The target was an ABM domain-containing protein with this sequence: MIIIHAFLKVEPIHRNEFLEQAKKVTMPSQEEEGNISYQFFEDPEQPNEFVFIEKWKDQAAITYHEQTSHFKTFVSNVPGLLREPLHVELFEAAARQ

The starting binder was an antibody Fv with this sequence: VH: EVQLVQSGAEVKKPGSSVKVSCKASGGTFRIYIFSWVRQAPGQGLEWMGGILLILGTINYAQKFQGRVTITADESTSTAYMELSSLRSEDTAVYYCARTLWPLYTEEIWGQGTLVTVSS VL: NFMLTQPHSVSESPGKTVTISCTRSSGSIADSFVYWYQQRPGSAPTTVIYRNNSRASGVPDRFSGSIDSSSNSASLTISGLKTEDEADYYCQSTGSSSTSLVFGGGTKLTVL

Folding the sequences together gives this model.
């Protein structure tokens, strides 16, 4: 299992467009066979600071995700909305039983 | 600001190998998509291959498959390209370049490394 | 596998506008990200445009990039041409994986 945290700091003037783009990418990503979970959240004490929390079965699932139209749409539309470059953390994890 | 500094020029004999280094300063090395691109005298840019460390992805152009090896060392923030079985037509300037995964930011280019293959 | 085709050379007068085309041979240009690089003789390439239409840091507003799905092409447009814009220009597309790239053949821009 691979866990991705993608941190996005959004320009306040672009908040509504960002939320629209984040919603558009979420459901199609959740429907991918290799996706375990895909959600985004906002820091309640730092407005316009968001994190996507993603869980993928393996690296092949991530490679497939990057070729989808919903991913490419997000990557085309979102970077111009950010006040600084996206920050990413990636963890390899095993589910505890 | 991120900079890429490549190893110095090299003169090689046919049949030998060359290993070019590309040291990145700044940023988070694991999320860099590194590309190796060469340019023979008077020619265009030719993609050789690339590596993305965080995903463990390595791809080579078909033309160089079997002769090129691309590696990276996170502890030194350095990417490497090794080309074996050198021929005179491998004489070129070899560039490293990088963009950031997953948003594909602007490409930052190294200064280039001249490799001359002559007998 | 696809190819990117650029005109070999273009020329235009100072102060005018030039457009350099980059046509994709198969598949859709919209399925990739297009980059544009400027290269002066003896120098490394530098990024002018990334992700189809974003200007790289320090690049003047007179440089712009666009995609046209109907002609399956990308374009670099340089308005208000200056003699310093004389260079080789390359388009590049992302390939089928995150580490794969495809380059166009390059275009020599002459400012006369």
């Amino acid at each position: 299992m691979i866990i991705i945290h993608a941190f996005l700091k959004v320009e306040p003037i672009h908040r509504n467009e960002f939320l629209e783009q984040a919603k558009k990418v979420t459901m199609p990503s959740q429907e991918e066979e290799g996706n375990i979970s895909y959600q985004f959240f906002e820091d309640p004490e730092q407005p316009n600071e968001f994190v996507f929390i993603e869980k993928w079965k393996d690296q092949a699932a991530i490679t497939y995700h990057e070729q989808t139209s919903h991913f490419k749409t997000f990557v085309s539309n979102v970077p111009g909305l950010l006040r600084e470059p996206l920050h990413v953390e990636l963890f390899e994890a095993a589910a505890r039983q | 600001e991120v900079q890429l500094v490549q190893s110095g020029a090299e003169v090689k004999k046919p049949g030998s190998s060359v290993k070019v280094s590309c040291k990145a300063s700044g940023g988070t090395f694991r999320i860099y998509i590194f590309s190796w691109v060469r340019q023979a005298p008077g020619q265009g840019l030719e993609w050789m291959g690339g590596i993305l460390l965080i995903l463990g992805t390595i791809n080579y152009a078909q033309k160089f498959q079997g002769r090129v090896t691309i590696t990276a060392d996170e502890s030194t923030s350095t990417a490497y390209m090794e080309l074996s079985s050198l021929r005179s037509e491998d004489t070129a300037v070899y560039y490293c370049a990088r963009t950031l995964w997953p948003l594909y930011t602007e490409e930052i280019w190294g200064q280039g490394t001249l490799v001359t293959v002559s007998s | 596998n696809f190819m990117l085709t650029q005109p070999h050379s273009v020329s235009e007068s100072p102060g005018k506008t030039v457009t350099i085309s980059c046509t994709r041979s198969s598949g859709s240009i919209a399925d990739s990200f297009v980059y544009w690089y400027q290269q002066r003789p003896g120098s490394a390439p530098t990024t002018v445009i990334y992700r189809n239409n974003s200007r790289a840091s320090g690049v003047p507003d007179r440089f712009s990039g666009s995609i046209d799905s109907s002609s399956n092409s990308a374009s670099l447009t340089i308005s208000g041409l200056k003699t310093e814009d004389e260079a080789d220009y390359y388009c590049q597309s992302t390939g089928s994986s995150s580490t794969s790239l495809v380059f166009g053949g390059g275009t020599k821009l002459t400012v006369l």

The site spanned helices, including the target's Glu66, Phe71, Lys72 and Val75, and strands bearing Ile4, Val88 and Leu90, with Leu86 in a loop. VH CDR-H3 reached both surfaces, CDR-H2 rested on Leu90, and VL met Lys72 and Val75.

Binder residues are marked VH or VL, and all others are the target's; numbering is sequential along each chain. All structures and effects on binding were computed, not measured.

## Step 1: VH L103F

VH L103F against the starting design: predicted binding favored the variant. In CDR-H3, leucine had contacted Val75 and Leu86; phenylalanine kept both and added Phe74 and Pro79. The ring probably filled this hydrophobic pocket more fully, and the variant became the running best.

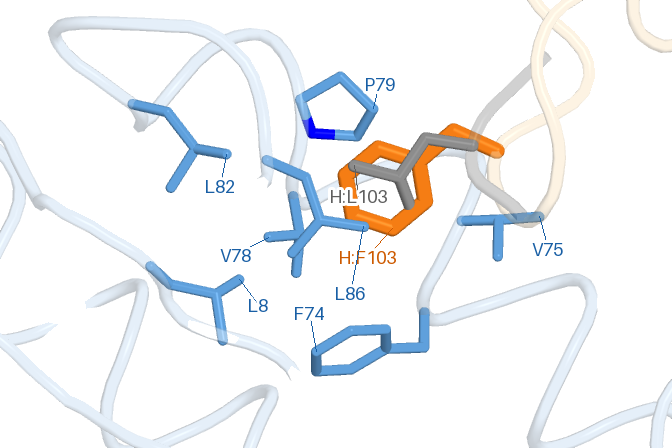
VH L103F near Phe74, Val75, Pro79 and Leu86, with the old side chain gray, the new one orange and target residues blue. Each close-up shows one of several predicted models, with close polar atoms joined by dashes; a bond that most other predictions lack is treated as absent in the text.

## Step 2: VH I54W

Predicted binding after VH I54W deteriorated sharply. The CDR-H2 isoleucine had rested on Leu90, whereas the tryptophan variant could not be placed reliably. The indole may have been too bulky beside this strand, and isoleucine stayed.

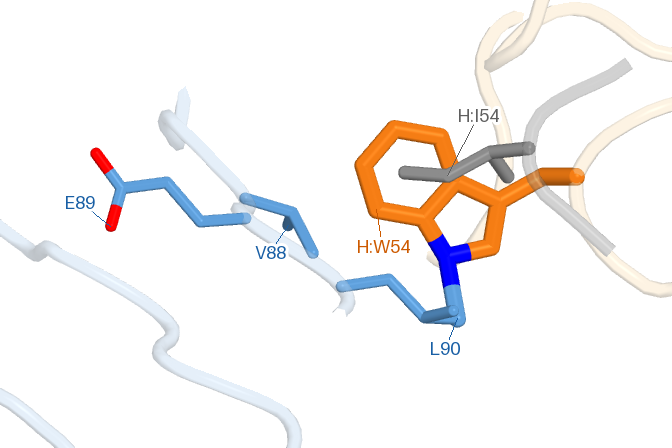
VH I54W beside Val88, Glu89 and Leu90.

## Step 3: VH F103D

The computed affinity with VH F103D trailed far behind that of the running best. Phenylalanine had lain among Phe74, Val75, Pro79 and Leu86; aspartate gave no trustworthy structure. Burying a charge among nonpolar residues was probably costly.

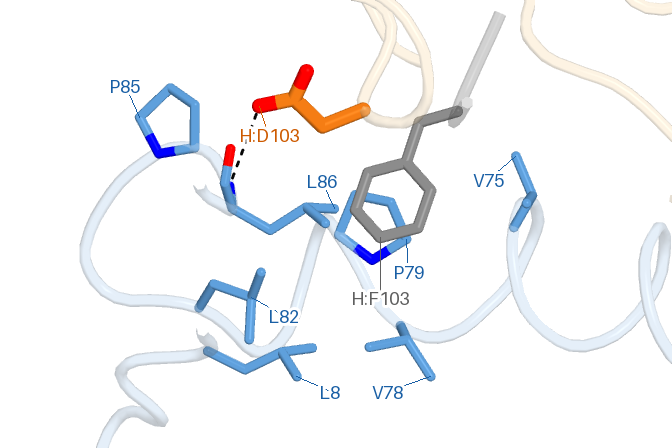
VH F103D with Val75, Pro79, Leu82 and Leu86.

## Step 4: VL D31Q and F33M

According to the structural model, VL D31Q with F33M decreased binding. In CDR-L1, glutamine preserved the backbone hydrogen bond to Lys72, while methionine kept the ring's contact with Val75 but not Lys72. VH Trp101 also lost Ile4, and VH Tyr104 lost its Glu66 hydrogen bond and Phe71 contact. Neither mutation could be blamed alone, and both were dropped.

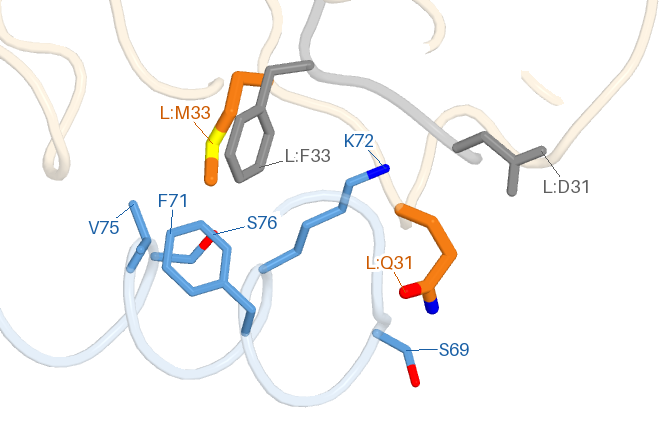
VL D31Q and F33M near Phe71, Lys72 and Val75.

## Step 5: VH L55F

The VH L55F variant was predicted to bind about as well as the running best. Leucine in CDR-H2 had only grazed Gln59, Ile62 and Leu90, and phenylalanine settled against all three. The closer contact brought no evident benefit, so leucine remained.

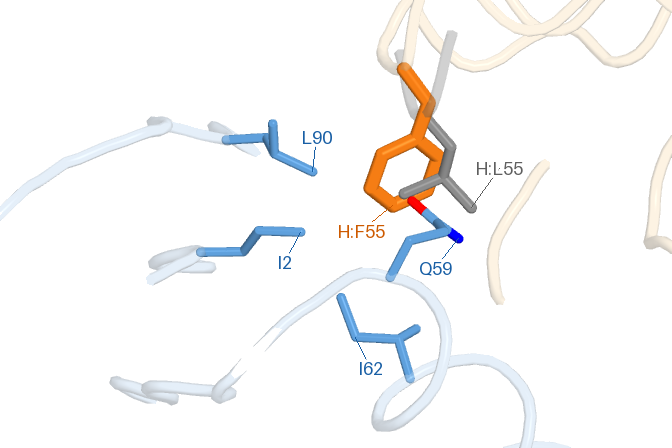
VH L55F among Ile2, Gln59, Ile62 and Leu90.

## Step 6: VH F103I

Consider VH F103I, which greatly worsened modelled binding. Isoleucine retained Val75, Pro79 and Leu86 but missed Phe74, while VH Trp101 lost Ile4 and VH Tyr104 lost Phe71. Hydrophobicity alone seemed insufficient: the shorter, beta-branched side chain may have unsettled the loop.

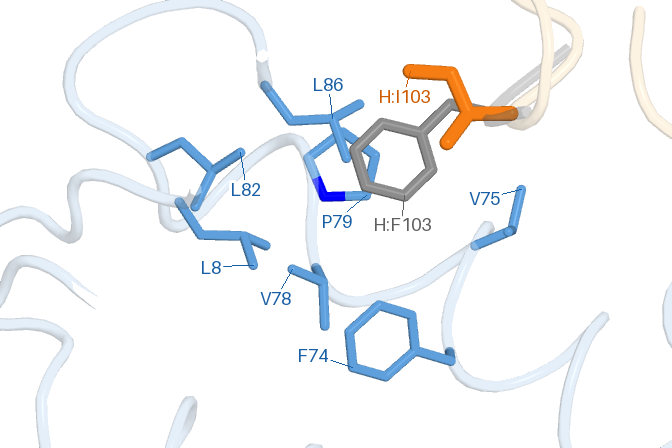
VH F103I with Phe74, Val75, Pro79 and Leu86.

## Step 7: VL S97Y

VL S97Y against the running best: a tie in predicted binding. Serine and tyrosine alike only brushed Thr63, suggesting that this CDR-L3 position was too peripheral for a ring to help. Serine was kept.

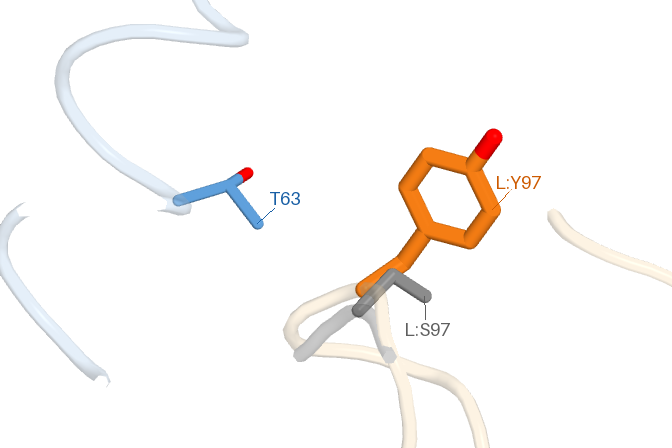
VL S97Y beside Thr63.

## Step 8: VL R51L

After VL R51L, computed binding deteriorated severely. The CDR-L2 arginine had lain against Val75 and hydrogen-bonded to its backbone; the leucine variant had no dependable placement. A leucine side chain cannot donate that bond, which plausibly explained the loss.

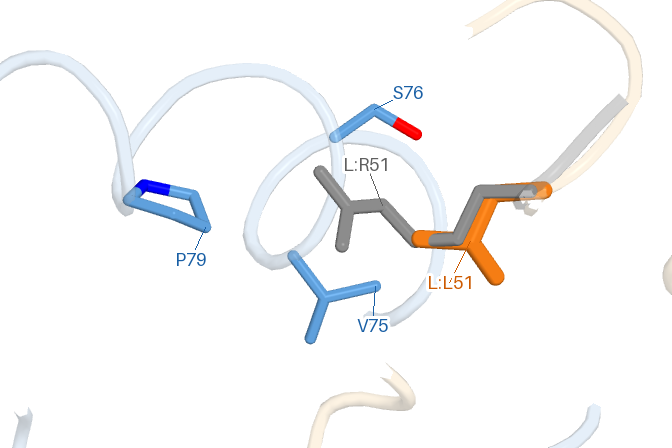
VL R51L, laid onto the earlier design's pose, near Val75, Ser76 and Pro79.

## Step 9: VL F33Q

The affinity expected from VL F33Q fell far short of the running best's. Glutamine kept Val75 and hydrogen-bonded to Ser76, but gave up the ring's packing against Lys72. VH Phe103 gained Leu8 and Val78, VH Tyr104 traded its Glu66 bond and Phe71 contact for Val75, and VH Trp101 lost Ile4. The binder seemed to have shifted into a poorer fit despite the new contacts.

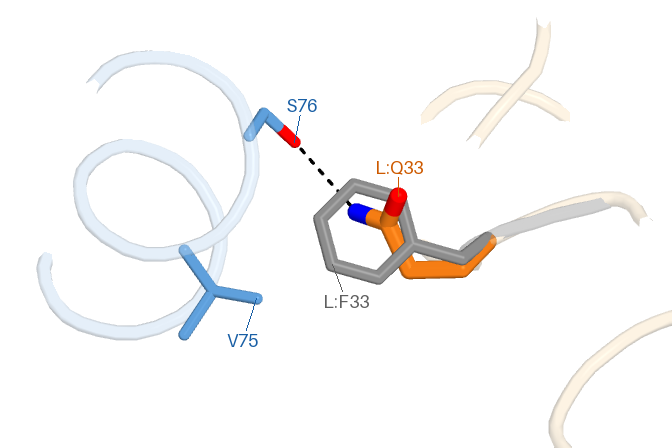
VL F33Q near Val75 and Ser76, with the old binder laid onto the new pose.

## Step 10: VL S98D

In the model, VL S98D decreased binding. The CDR-L3 serine had made only glancing contact with Glu66, and aspartate put a second negative charge beside it. Repulsion was the likely cause, and VH Trp101 also lost its packing against Ile4 and Val88.

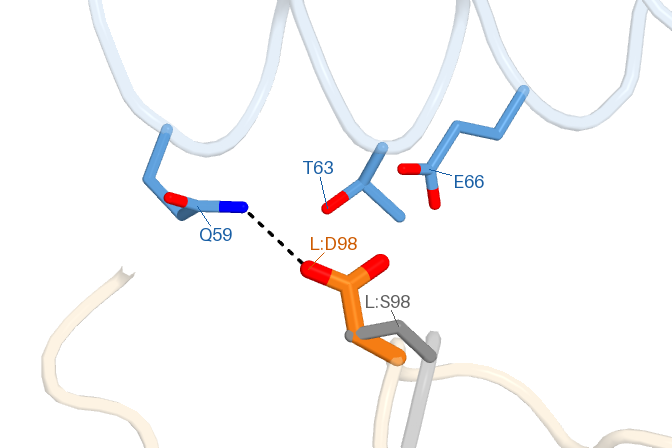
VL S98D with Gln59, Thr63 and Glu66.

## Step 11: VH P102Y

For VH P102Y, the prediction was better binding. The CDR-H3 proline had contacted Leu86; tyrosine also reached Ala6 and Val88 and hydrogen-bonded to Glu54. A ring with a polar tip apparently suited these strands enough to outweigh three losses: VH Trp101 against Val88, VH Phe103 against Phe74, and the backbone bond from VL Asp31 to Lys72. The mutation was carried forward.

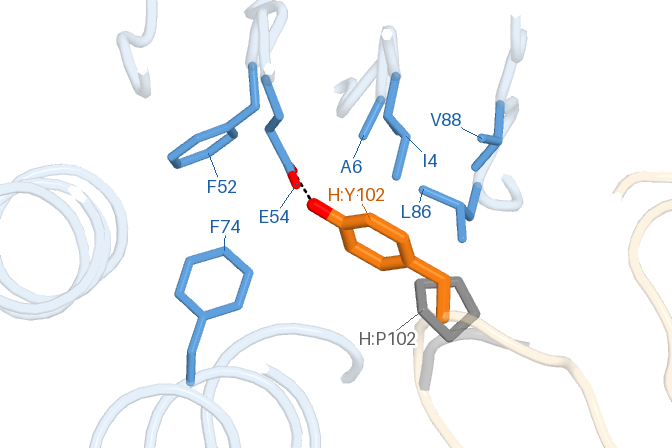
VH P102Y among Ala6, Glu54, Leu86 and Val88.

## Step 12: VH W101F

Take VH W101F, which worsened predicted binding. The CDR-H3 tryptophan had contacted Ile4 and Leu90 while hydrogen-bonding to Glu66; phenylalanine merely skimmed Glu66 and Leu86. Both the indole's reach and its NH donor probably mattered, and tryptophan stayed.

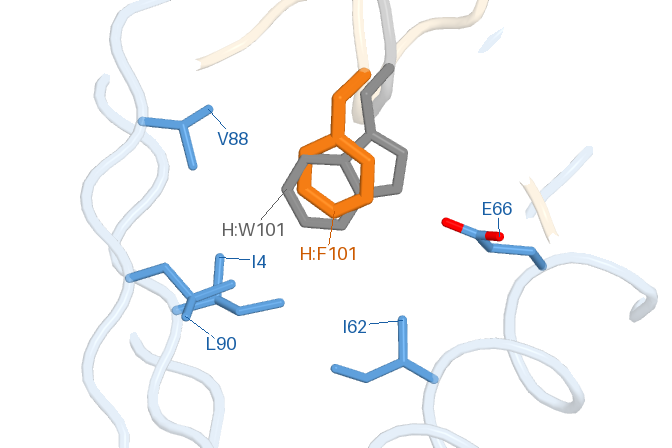
VH W101F near Ile4, Glu66, Val88 and Leu90.

## Step 13: VH F103W

VH F103W against the running best: the computed advantage lay with the running best. Tryptophan kept Val75, Pro79 and Leu86, lost Leu82, and added Leu8, Phe74 and Val78. These broader contacts did not explain the decline, though the pocket may have been overfilled.

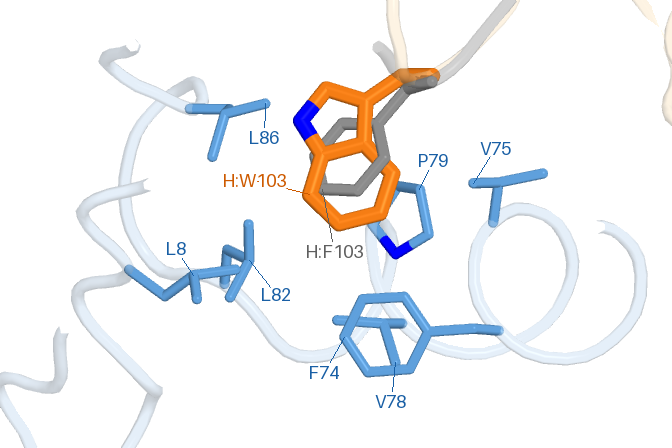
VH F103W among Leu8, Phe74, Val78 and Leu82.

## Step 14: VH L55M

Modelled binding after VH L55M improved. Methionine kept leucine's contacts with Gln59 and Leu90, adding Ile62 and a backbone hydrogen bond to Gln59. VH Trp101 regained Val88, and VL Arg51 reached Ser76. Since phenylalanine had met the same residues without benefit in an earlier background, methionine's flexibility may have mattered. It joined the running best.

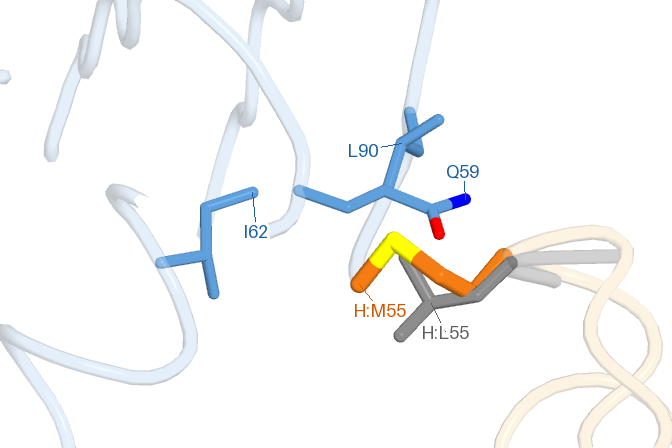
VH L55M with Gln59, Ile62 and Leu90.

## Step 15: VL D31S

The predicted affinity with VL D31S roughly equalled that of the running best. Both residues made only faint contact with Glu66, Gln67 and Lys72, so this side chain seemed to contribute little. Aspartate was retained.

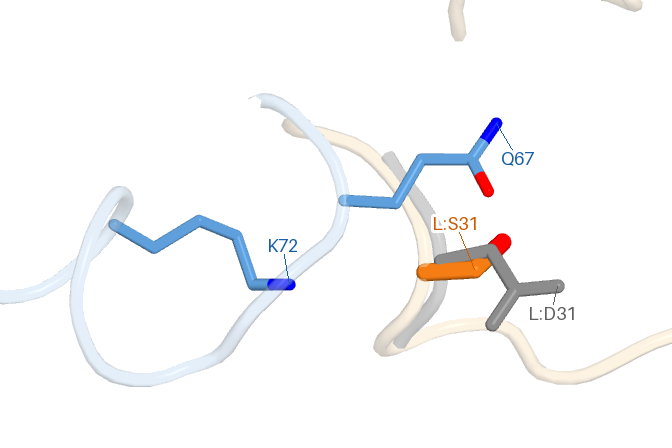
VL D31S near Gln67 and Lys72.

## Step 16: VH T105D and VL N52D

According to the model, VH T105D with VL N52D increased binding. Neither original residue had held a steady contact, and VH Asp105 in CDR-H3 made none either. VL Asp52 in CDR-L2 formed a salt bridge with Lys72, and VL Ser32 gained a backbone hydrogen bond to that lysine. Charge pairing was a plausible explanation, but the mutations were not tested separately. Both were carried forward.

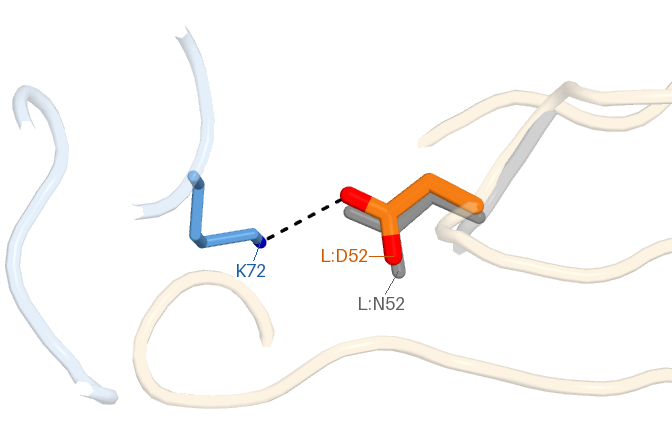
VL N52D beside Lys72.

## Step 17: VL F33W

As for VL F33W, it was expected to bind about the same. Tryptophan preserved phenylalanine's contacts with Lys72 and Val75. VH Tyr102 gained Phe71 as VH Tyr104 lost it, VH Phe103 lost Val78, and VL Arg51 lost its bond to the Val75 backbone. The larger ring appeared tolerable but was not adopted.

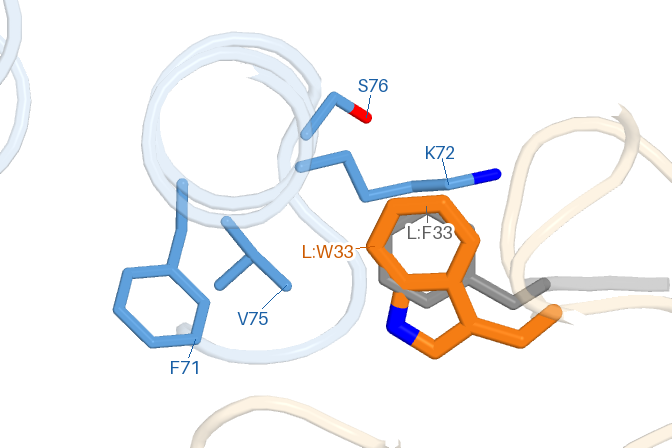
VL F33W with Phe71, Lys72, Val75 and Ser76.

## The best design

The best variant came from step 16 and combined VH L55M, P102Y, L103F and T105D with VL N52D. It was predicted to bind far better than the start, with a confidently modelled interface.

Its sequence was: VH: EVQLVQSGAEVKKPGSSVKVSCKASGGTFRIYIFSWVRQAPGQGLEWMGGILLIMGTINYAQKFQGRVTITADESTSTAYMELSSLRSEDTAVYYCARTLWYFYDEEIWGQGTLVTVSS VL: NFMLTQPHSVSESPGKTVTISCTRSSGSIADSFVYWYQQRPGSAPTTVIYRDNSRASGVPDRFSGSIDSSSNSASLTISGLKTEDEADYYCQSTGSSSTSLVFGGGTKLTVL

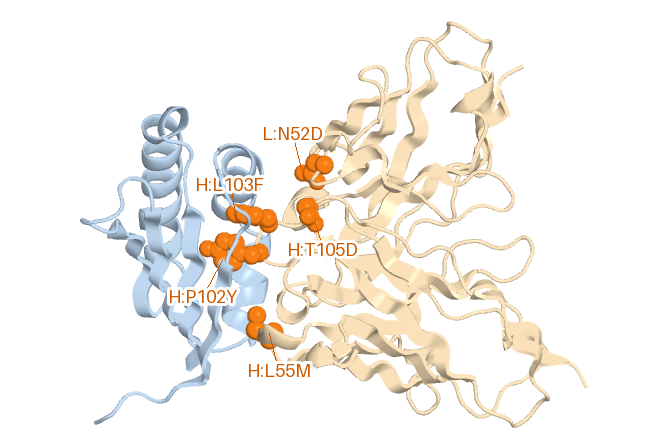
The final complex, with the target pale blue, the binder pale orange and side chains that differ from the start as orange spheres.

## What the predictions favored

The predictions favored an aromatic CDR-H3 core. VH Trp101 joined strand packing to a hydrogen bond with Glu66, VH Tyr102 reached Ala6 and Glu54, and VH Tyr104 engaged Glu66 and Phe71. At VH 103, the pocket around Val75, Pro79 and Leu86 preferred phenylalanine to smaller, larger or charged alternatives.

On one flank, the models favored aliphatic VH Ile54 and flexible VH Met55 around Leu90. On the other, they favored an aromatic ring at VL 33 against Lys72 and Val75, with VL Arg51 also against Val75. The best design paired Lys72 with acidic VL Asp52, introduced alongside VH Asp105.

The predictions argued against tryptophan at VH 54, a smaller ring at VH 101, glutamine at VL 33, leucine at VL 51 and a negative charge at VL 98 beside Glu66. Single mutations at VL 31 and VL 97 made little difference, and added contacts alone were an unreliable guide to better predicted binding.